# Fitting a minibinder to a helix-turn-helix protein

A tyrosine sat on a target helix just beyond a run of small alanines, with an arginine and a phenylalanine nearby. This surface belonged to a helix-turn-helix domain-containing protein from Chloroflexota, and facing it was a 94-residue minibinder. All structures and binding changes here were computed, not measured.

Target: MGPAEVAKYLGVTERTIYQWAQQKKIPAFKVGSVWRFRRSEVDRWLESSRSGPSSSEVEPLTPYIEPSRSKWRLRKDEEEADKAMQEACRAYILTTLQAVDREVFVIEQFEDRFGSDVVEEVITQLRKEKQVTESEHEGLNGEKVKVISKRS

Starting binder: QSAEDLVKEYLKRFTKGIKALMKVDNEDEFDEATDKMQKYFDIFVEAIDDDDDDDDDDDDDDDDDFLEMAIFFFDFFLEIAELLKNNIERKQSQ

The binder's first and third helices supplied most contacts. Each variant was built on, and compared with, the best design so far, called the reference. Mutations were always in the binder, and the partners they touched were the target's.

## 1. F72E+F76I

In the third helix, Phe72 rested on the target's Trp72 and Met85, and Phe76 on Ala88, Arg113 and Phe114. Once F72E+F76I was introduced, the predicted interaction persisted essentially unaltered. Glu72 only grazed Trp72, while Ile76 packed against Met85 and Phe114, suggesting that neither binder ring was essential.

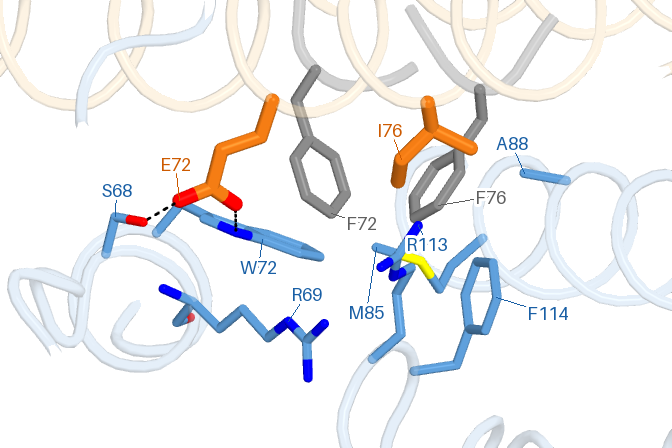
F72E+F76I near Trp72, Met85 and Phe114, with old side chains gray, new ones orange and target residues blue. Throughout, dashed lines are the polar contacts of just the one model drawn; only those that persist from model to model count as bonds in the text.

## 2. D75N+F76I+N87K

Here F76I was joined by mutations at Asp75, which had no steady partner, and Asn87, which touched Ala99. The model indicated improved binding, and this became the reference. Asn75 hydrogen-bonded to the target's Tyr18 and Lys87 to Gln98, while Ile76 kept the phenylalanine's partners. The new bonds plausibly helped, though neither was tested alone.

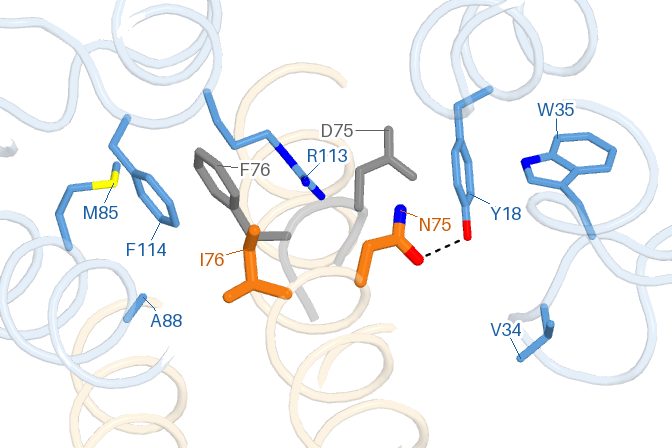
D75N and F76I beside the target's Tyr18, Ala88, Arg113 and Phe114.

## 3. E4Q+V7A+F14L+D65N

In the first helix, Glu4 paired with the target's Lys76, Val7 touched Leu74, and Phe14 covered Ala84 and Ala88; farther along, Asp65 met Lys71 and Trp72. With these mutations, the complex was expected to be about as stable as before. Those contacts faded, but Ile18 reached Ala88 in a shifted pose, perhaps compensating.

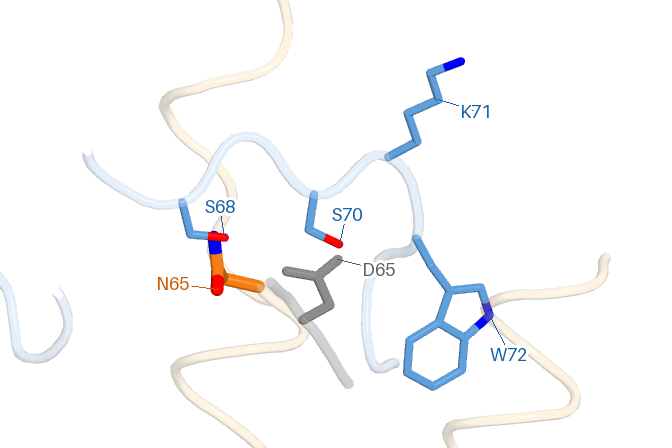
D65N beside the target's Lys71 and Trp72.

## 4. E68P+K87L

Glu68 brushed the target's Lys71 and Trp72, and Lys87 bonded to Gln98. Predicted binding was largely unaffected by the pair. Pro68 had no steady contact, and Leu87 lay against Gln98 and Ala99, so packing apparently could replace the hydrogen bond.

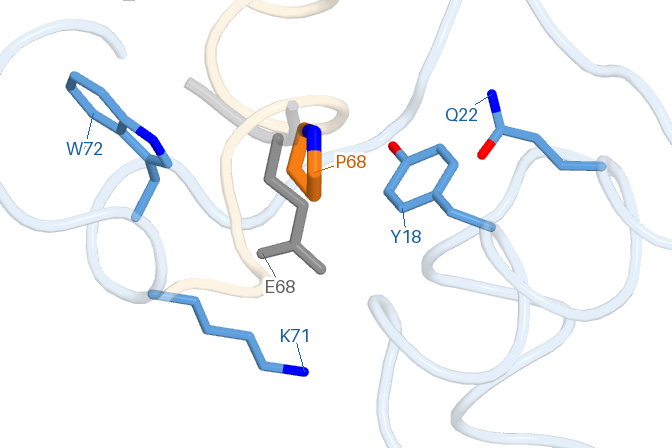
E68P near the target's Lys71 and Trp72.

## 5. F72E+N86M+R90K

Phe72 lay on the target's Trp72, Met85 and Phe114, Asn86 had no steady partner, and Arg90 skimmed Gln98. Once these were replaced, the modelled interaction stayed much the same. The new side chains made only glancing contacts, but Ile76 gained Met85 and Leu83 gained Tyr92 and Thr96, possibly offsetting the lost ring.

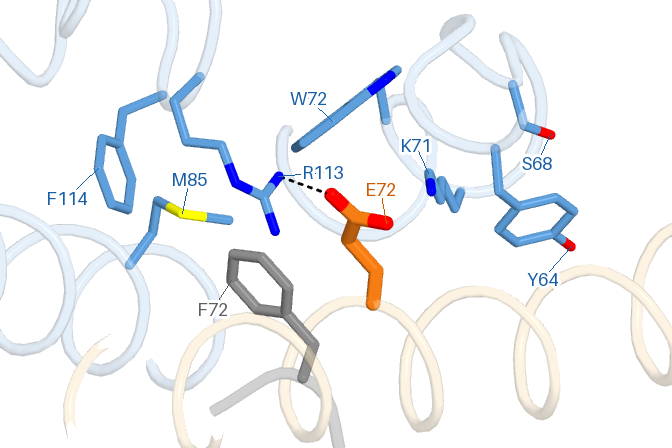
F72E near the target's Trp72, Met85 and Arg113.

## 6. M22V+I80K

Met22 touched the target's Ala91, and Ile80 sat against Ala91, Tyr92 and Thr95. The model indicated severely impaired binding. Val22 still reached Ala91, but Lys80 kept only Thr95, and other packing loosened. A charge on this largely nonpolar patch was the likelier culprit.

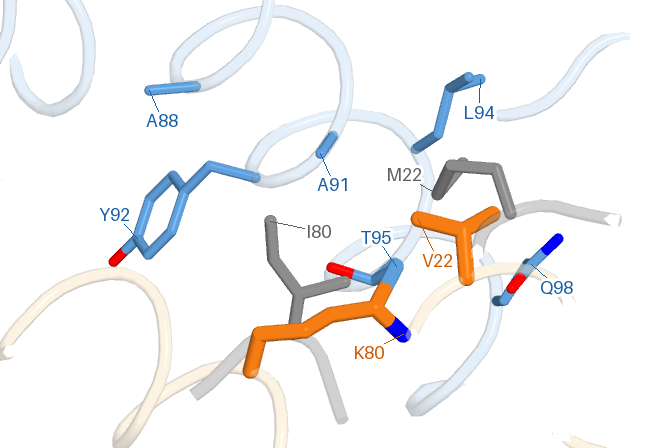
M22V+I80K around the target's Ala91, Tyr92 and Thr95.

## 7. K12N+T15V+D65Y+I80F

Lys12 touched the target's Glu80, Thr15 its Glu87, Asp65 its Lys71 and Trp72, and Ile80 the Tyr92 patch. With these mutations, the complex was expected to be far less stable. Asn12 lost its partner, yet Val15 added Ala84, Tyr65 bonded to Trp72, and Phe80 retained the patch. The contacts did not clearly explain the drop, though the bulky ring may have fitted poorly.

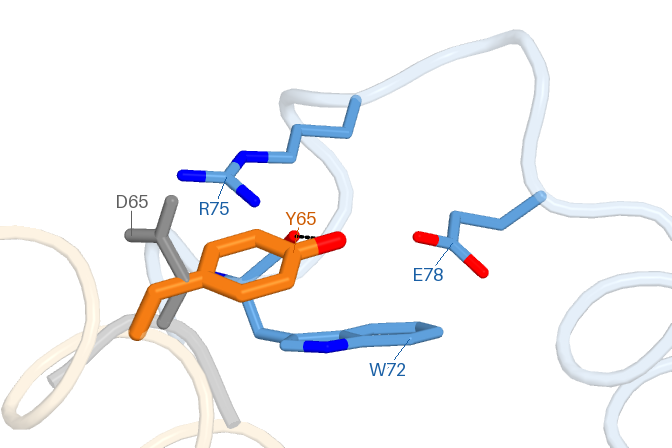
D65Y near the target's Trp72 and Arg75, with the old binder laid onto the new pose.

## 8. K12R+T15R+F72E+L84V

Lys12 and Thr15 again faced the target's Glu80 and Glu87, Phe72 covered Trp72, Met85 and Phe114, and Leu84 touched Thr95. Predicted binding was enhanced, making this the reference. Arg15 formed salt bridges with both glutamates, and Glu72 hydrogen-bonded to Trp72; Arg12 and Val84 touched little. The arginine's long, positive reach at position 15 was a plausible cause, though not isolated.

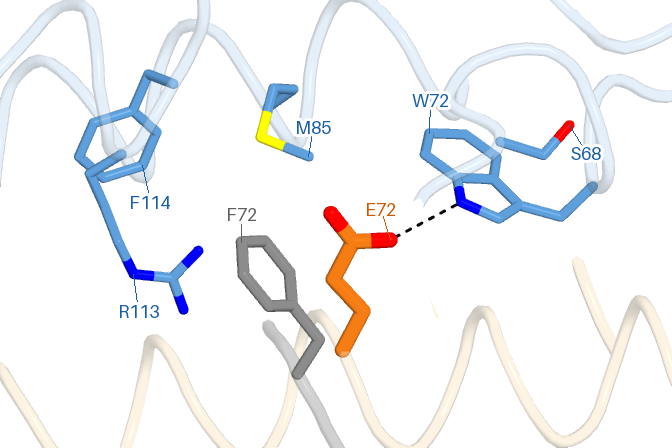
F72E among the target's Trp72, Met85 and Phe114.

## 9. E4K+L11V+Q38N

Glu4 and Gln38 merely brushed the target's Asp77 and Lys30, while Leu11 packed on Glu80 and Ala81. Once the mutations were introduced, the computed interaction hardly changed. Lys4 and Asn38 made no steady contact, and Val11 kept both partners, so a smaller hydrophobic side chain seemed sufficient.

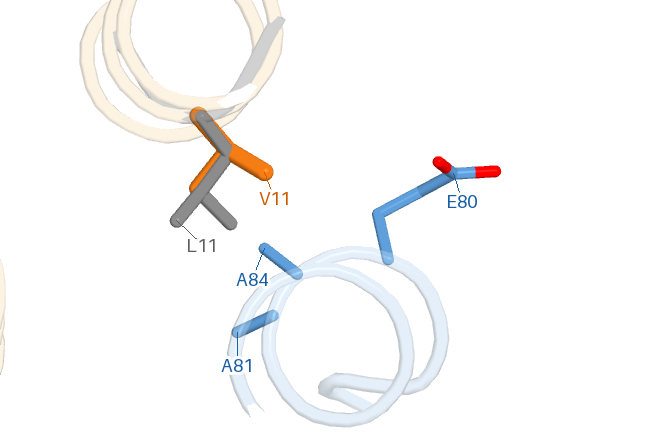
L11V against the target's Glu80 and Ala81, with the old binder laid onto the new pose.

## 10. E72Y+F73I+I80M+K87Y

Glu72 bonded to the target's Trp72, Phe73 spanned Trp72, Ala84 and Met85, Ile80 met Ala91 and Tyr92, and Lys87 held Gln98. The model indicated greatly impaired binding. Tyr72 moved to Arg69, Met85 and the Arg113 backbone, Ile73 kept only Met85, and Met80 and Tyr87 preserved their contacts. Thinner packing at 73, or losing isoleucine's branched shape at 80, may have been responsible.

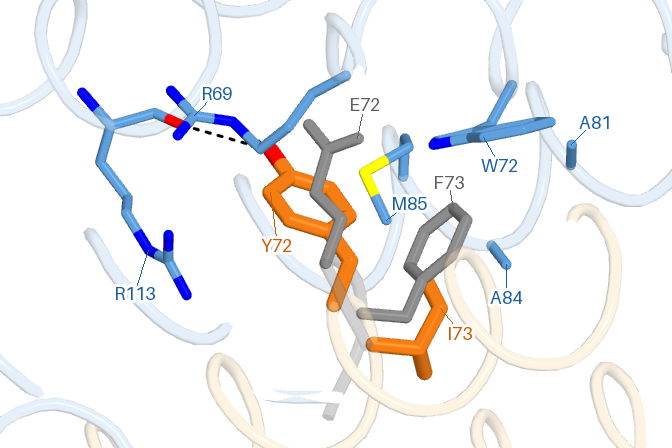
E72Y and F73I near the target's Arg69, Trp72 and Met85.

## 11. L11E+I80N

Leu11 lay on the target's Glu80 and Ala81, and Ile80 on Ala91 and Tyr92. With both replaced, the complex was expected to be far less stable. No reliable pose emerged, so new contacts could not be read. Both hydrophobic side chains had become polar, and Glu11 may have been repelled by the target's Glu80.

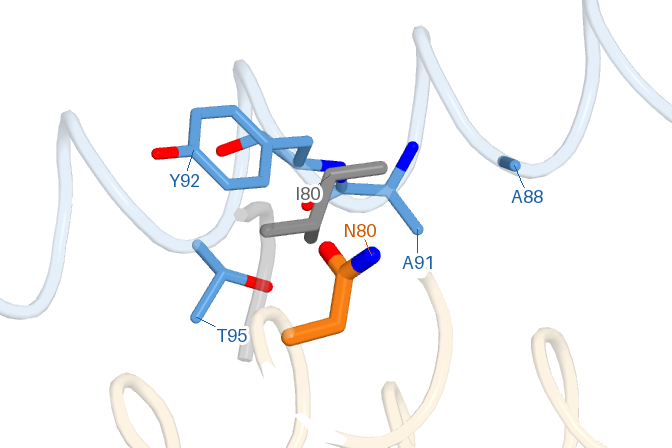
I80N with the target's Ala88, Ala91 and Tyr92.

## 12. K8I+N86M

Lys8 formed a salt bridge with the target's Asp77, while Asn86 had no steady partner. Predicted binding was enhanced, and this became the reference. Ile8 packed against Lys76 and Asp77, Met86 brushed Ala99 and Val100, and the shifted pose let Arg12 pair with Glu80. Because N86M had appeared earlier without a net gain, repacking around Ile8 seemed the likelier contributor.

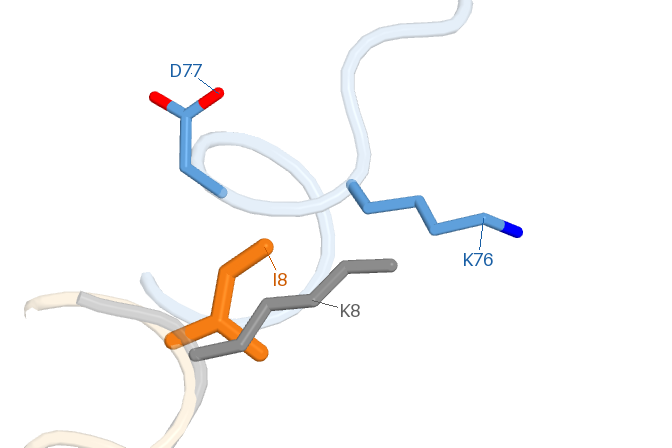
K8I beside the target's Lys76 and Asp77, with the old binder laid onto the new pose.

## 13. E4F+F73M+I76V

Glu4 sat near the target's like-charged Asp77, Phe73 covered Ala81, Ala84 and Met85, and Ile76 met Met85, Arg113 and Phe114. Once these were mutated, the modelled interaction weakened. Phe4 found Arg73 and Leu74, but Met73 kept only Ala84 and Val76 only Phe114. Reduced central packing probably outweighed any gain at the edge.

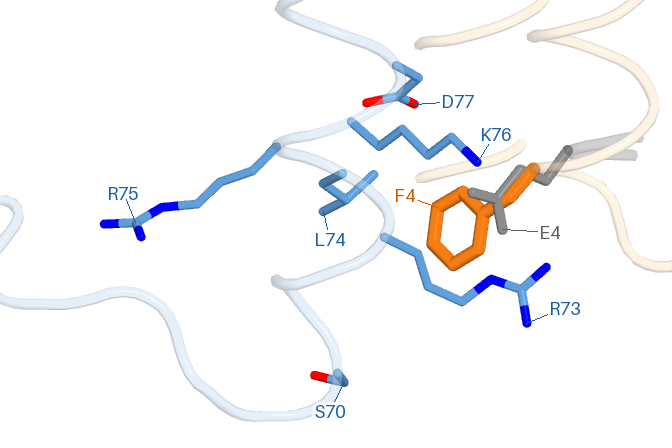
E4F near the target's Arg73, Leu74 and Asp77.

## 14. D49R+R90I

Asp49 had no steady partner, and Arg90 bonded to the target's Gln98 backbone and touched Asp101. The model indicated roughly unaltered binding. Arg49 also stayed clear, while Ile90 settled on Ala99, suggesting that this edge accepted either chemistry.

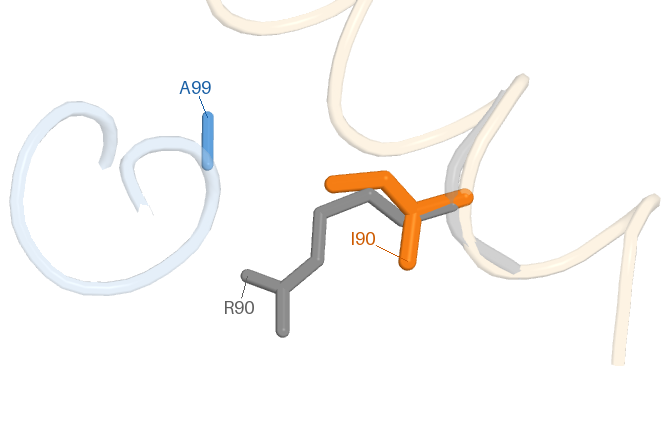
R90I beside the target's Ala99, with the old binder laid onto the new pose.

## 15. R12Y+F66L+I80E+L83A

Arg12 paired with the target's Glu80, Phe66 touched Asp77, Ile80 covered Ala88, Ala91 and Tyr92, and Leu83 spanned Tyr92, Thr95, Thr96 and Ala99. With these mutations, the complex was expected to be far less stable. Tyr12 and Leu66 lost contact, and Ala83 kept only Tyr92 and Thr95. The binder's Glu80 bonded to Thr95 and the Tyr92 backbone, probably too little to repay burying a charge and the other losses.

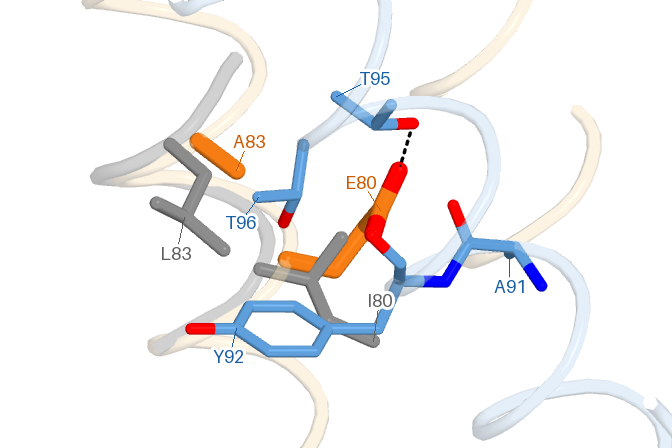
I80E and L83A by the target's Tyr92 and Thr95, with the old binder laid onto the new pose.

## 16. F41R+L67E+L78Q+E79K

Phe41, Leu67 and Leu78 had no steady target contacts, whereas Glu79 formed a salt bridge with the target's Arg113. Predicted binding was diminished. Only Lys79 met the target, placing like charges together. Repulsion was a likely cause, although the other mutations might have disturbed the binder's fold.

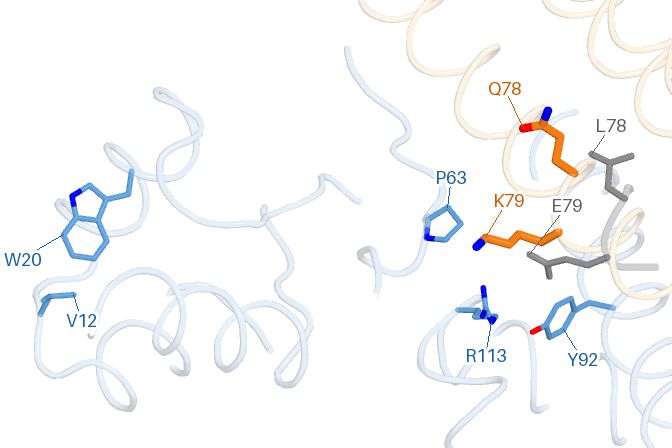
L78Q and E79K near the target's Tyr92 and Arg113.

## What this target wanted

The best design was variant 12, carrying K8I+K12R+T15R+F72E+D75N+F76I+N86M+N87K+L84V. It had a confidently modelled interface and was predicted to bind far better than the start.

Final binder: QSAEDLVIEYLRRFRKGIKALMKVDNEDEFDEATDKMQKYFDIFVEAIDDDDDDDDDDDDDDDDDFLEMAIEFFNIFLEIAELVKMKIERKQSQ

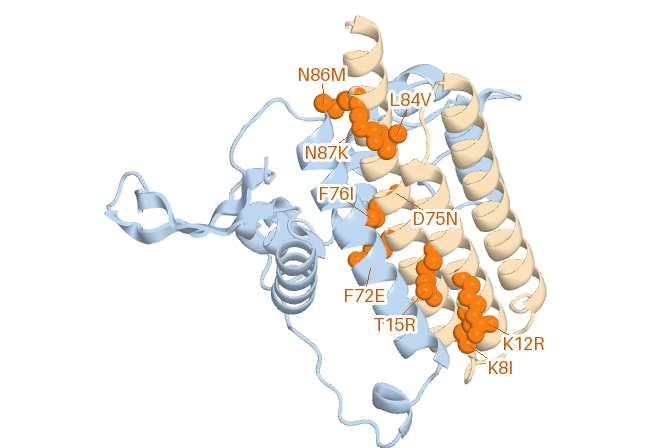
The final complex, target pale blue and binder pale orange, with side chains changed from the start as orange spheres.

The predictions favored a hydrophobic stripe along the binder's third helix, with Phe73, Ile76, Ile80 and Leu83 covering the target from Ala81 to Ala99. Every variant replacing Ile80 fared far worse, even with hydrophobic substitutes, although other mutations always came along. On the first helix, they favored Ile8 and a nonpolar residue at 11.

Around that core, they favored complementary charges: binder arginines at 12 and 15 facing the target's Glu80 and Glu87, and Glu79 facing its Arg113. Binder positions 4, 72, 87 and 90 appeared more tolerant. The predictions argued against replacing Ile80, trimming its hydrophobic neighbors, or putting a positive charge at 79.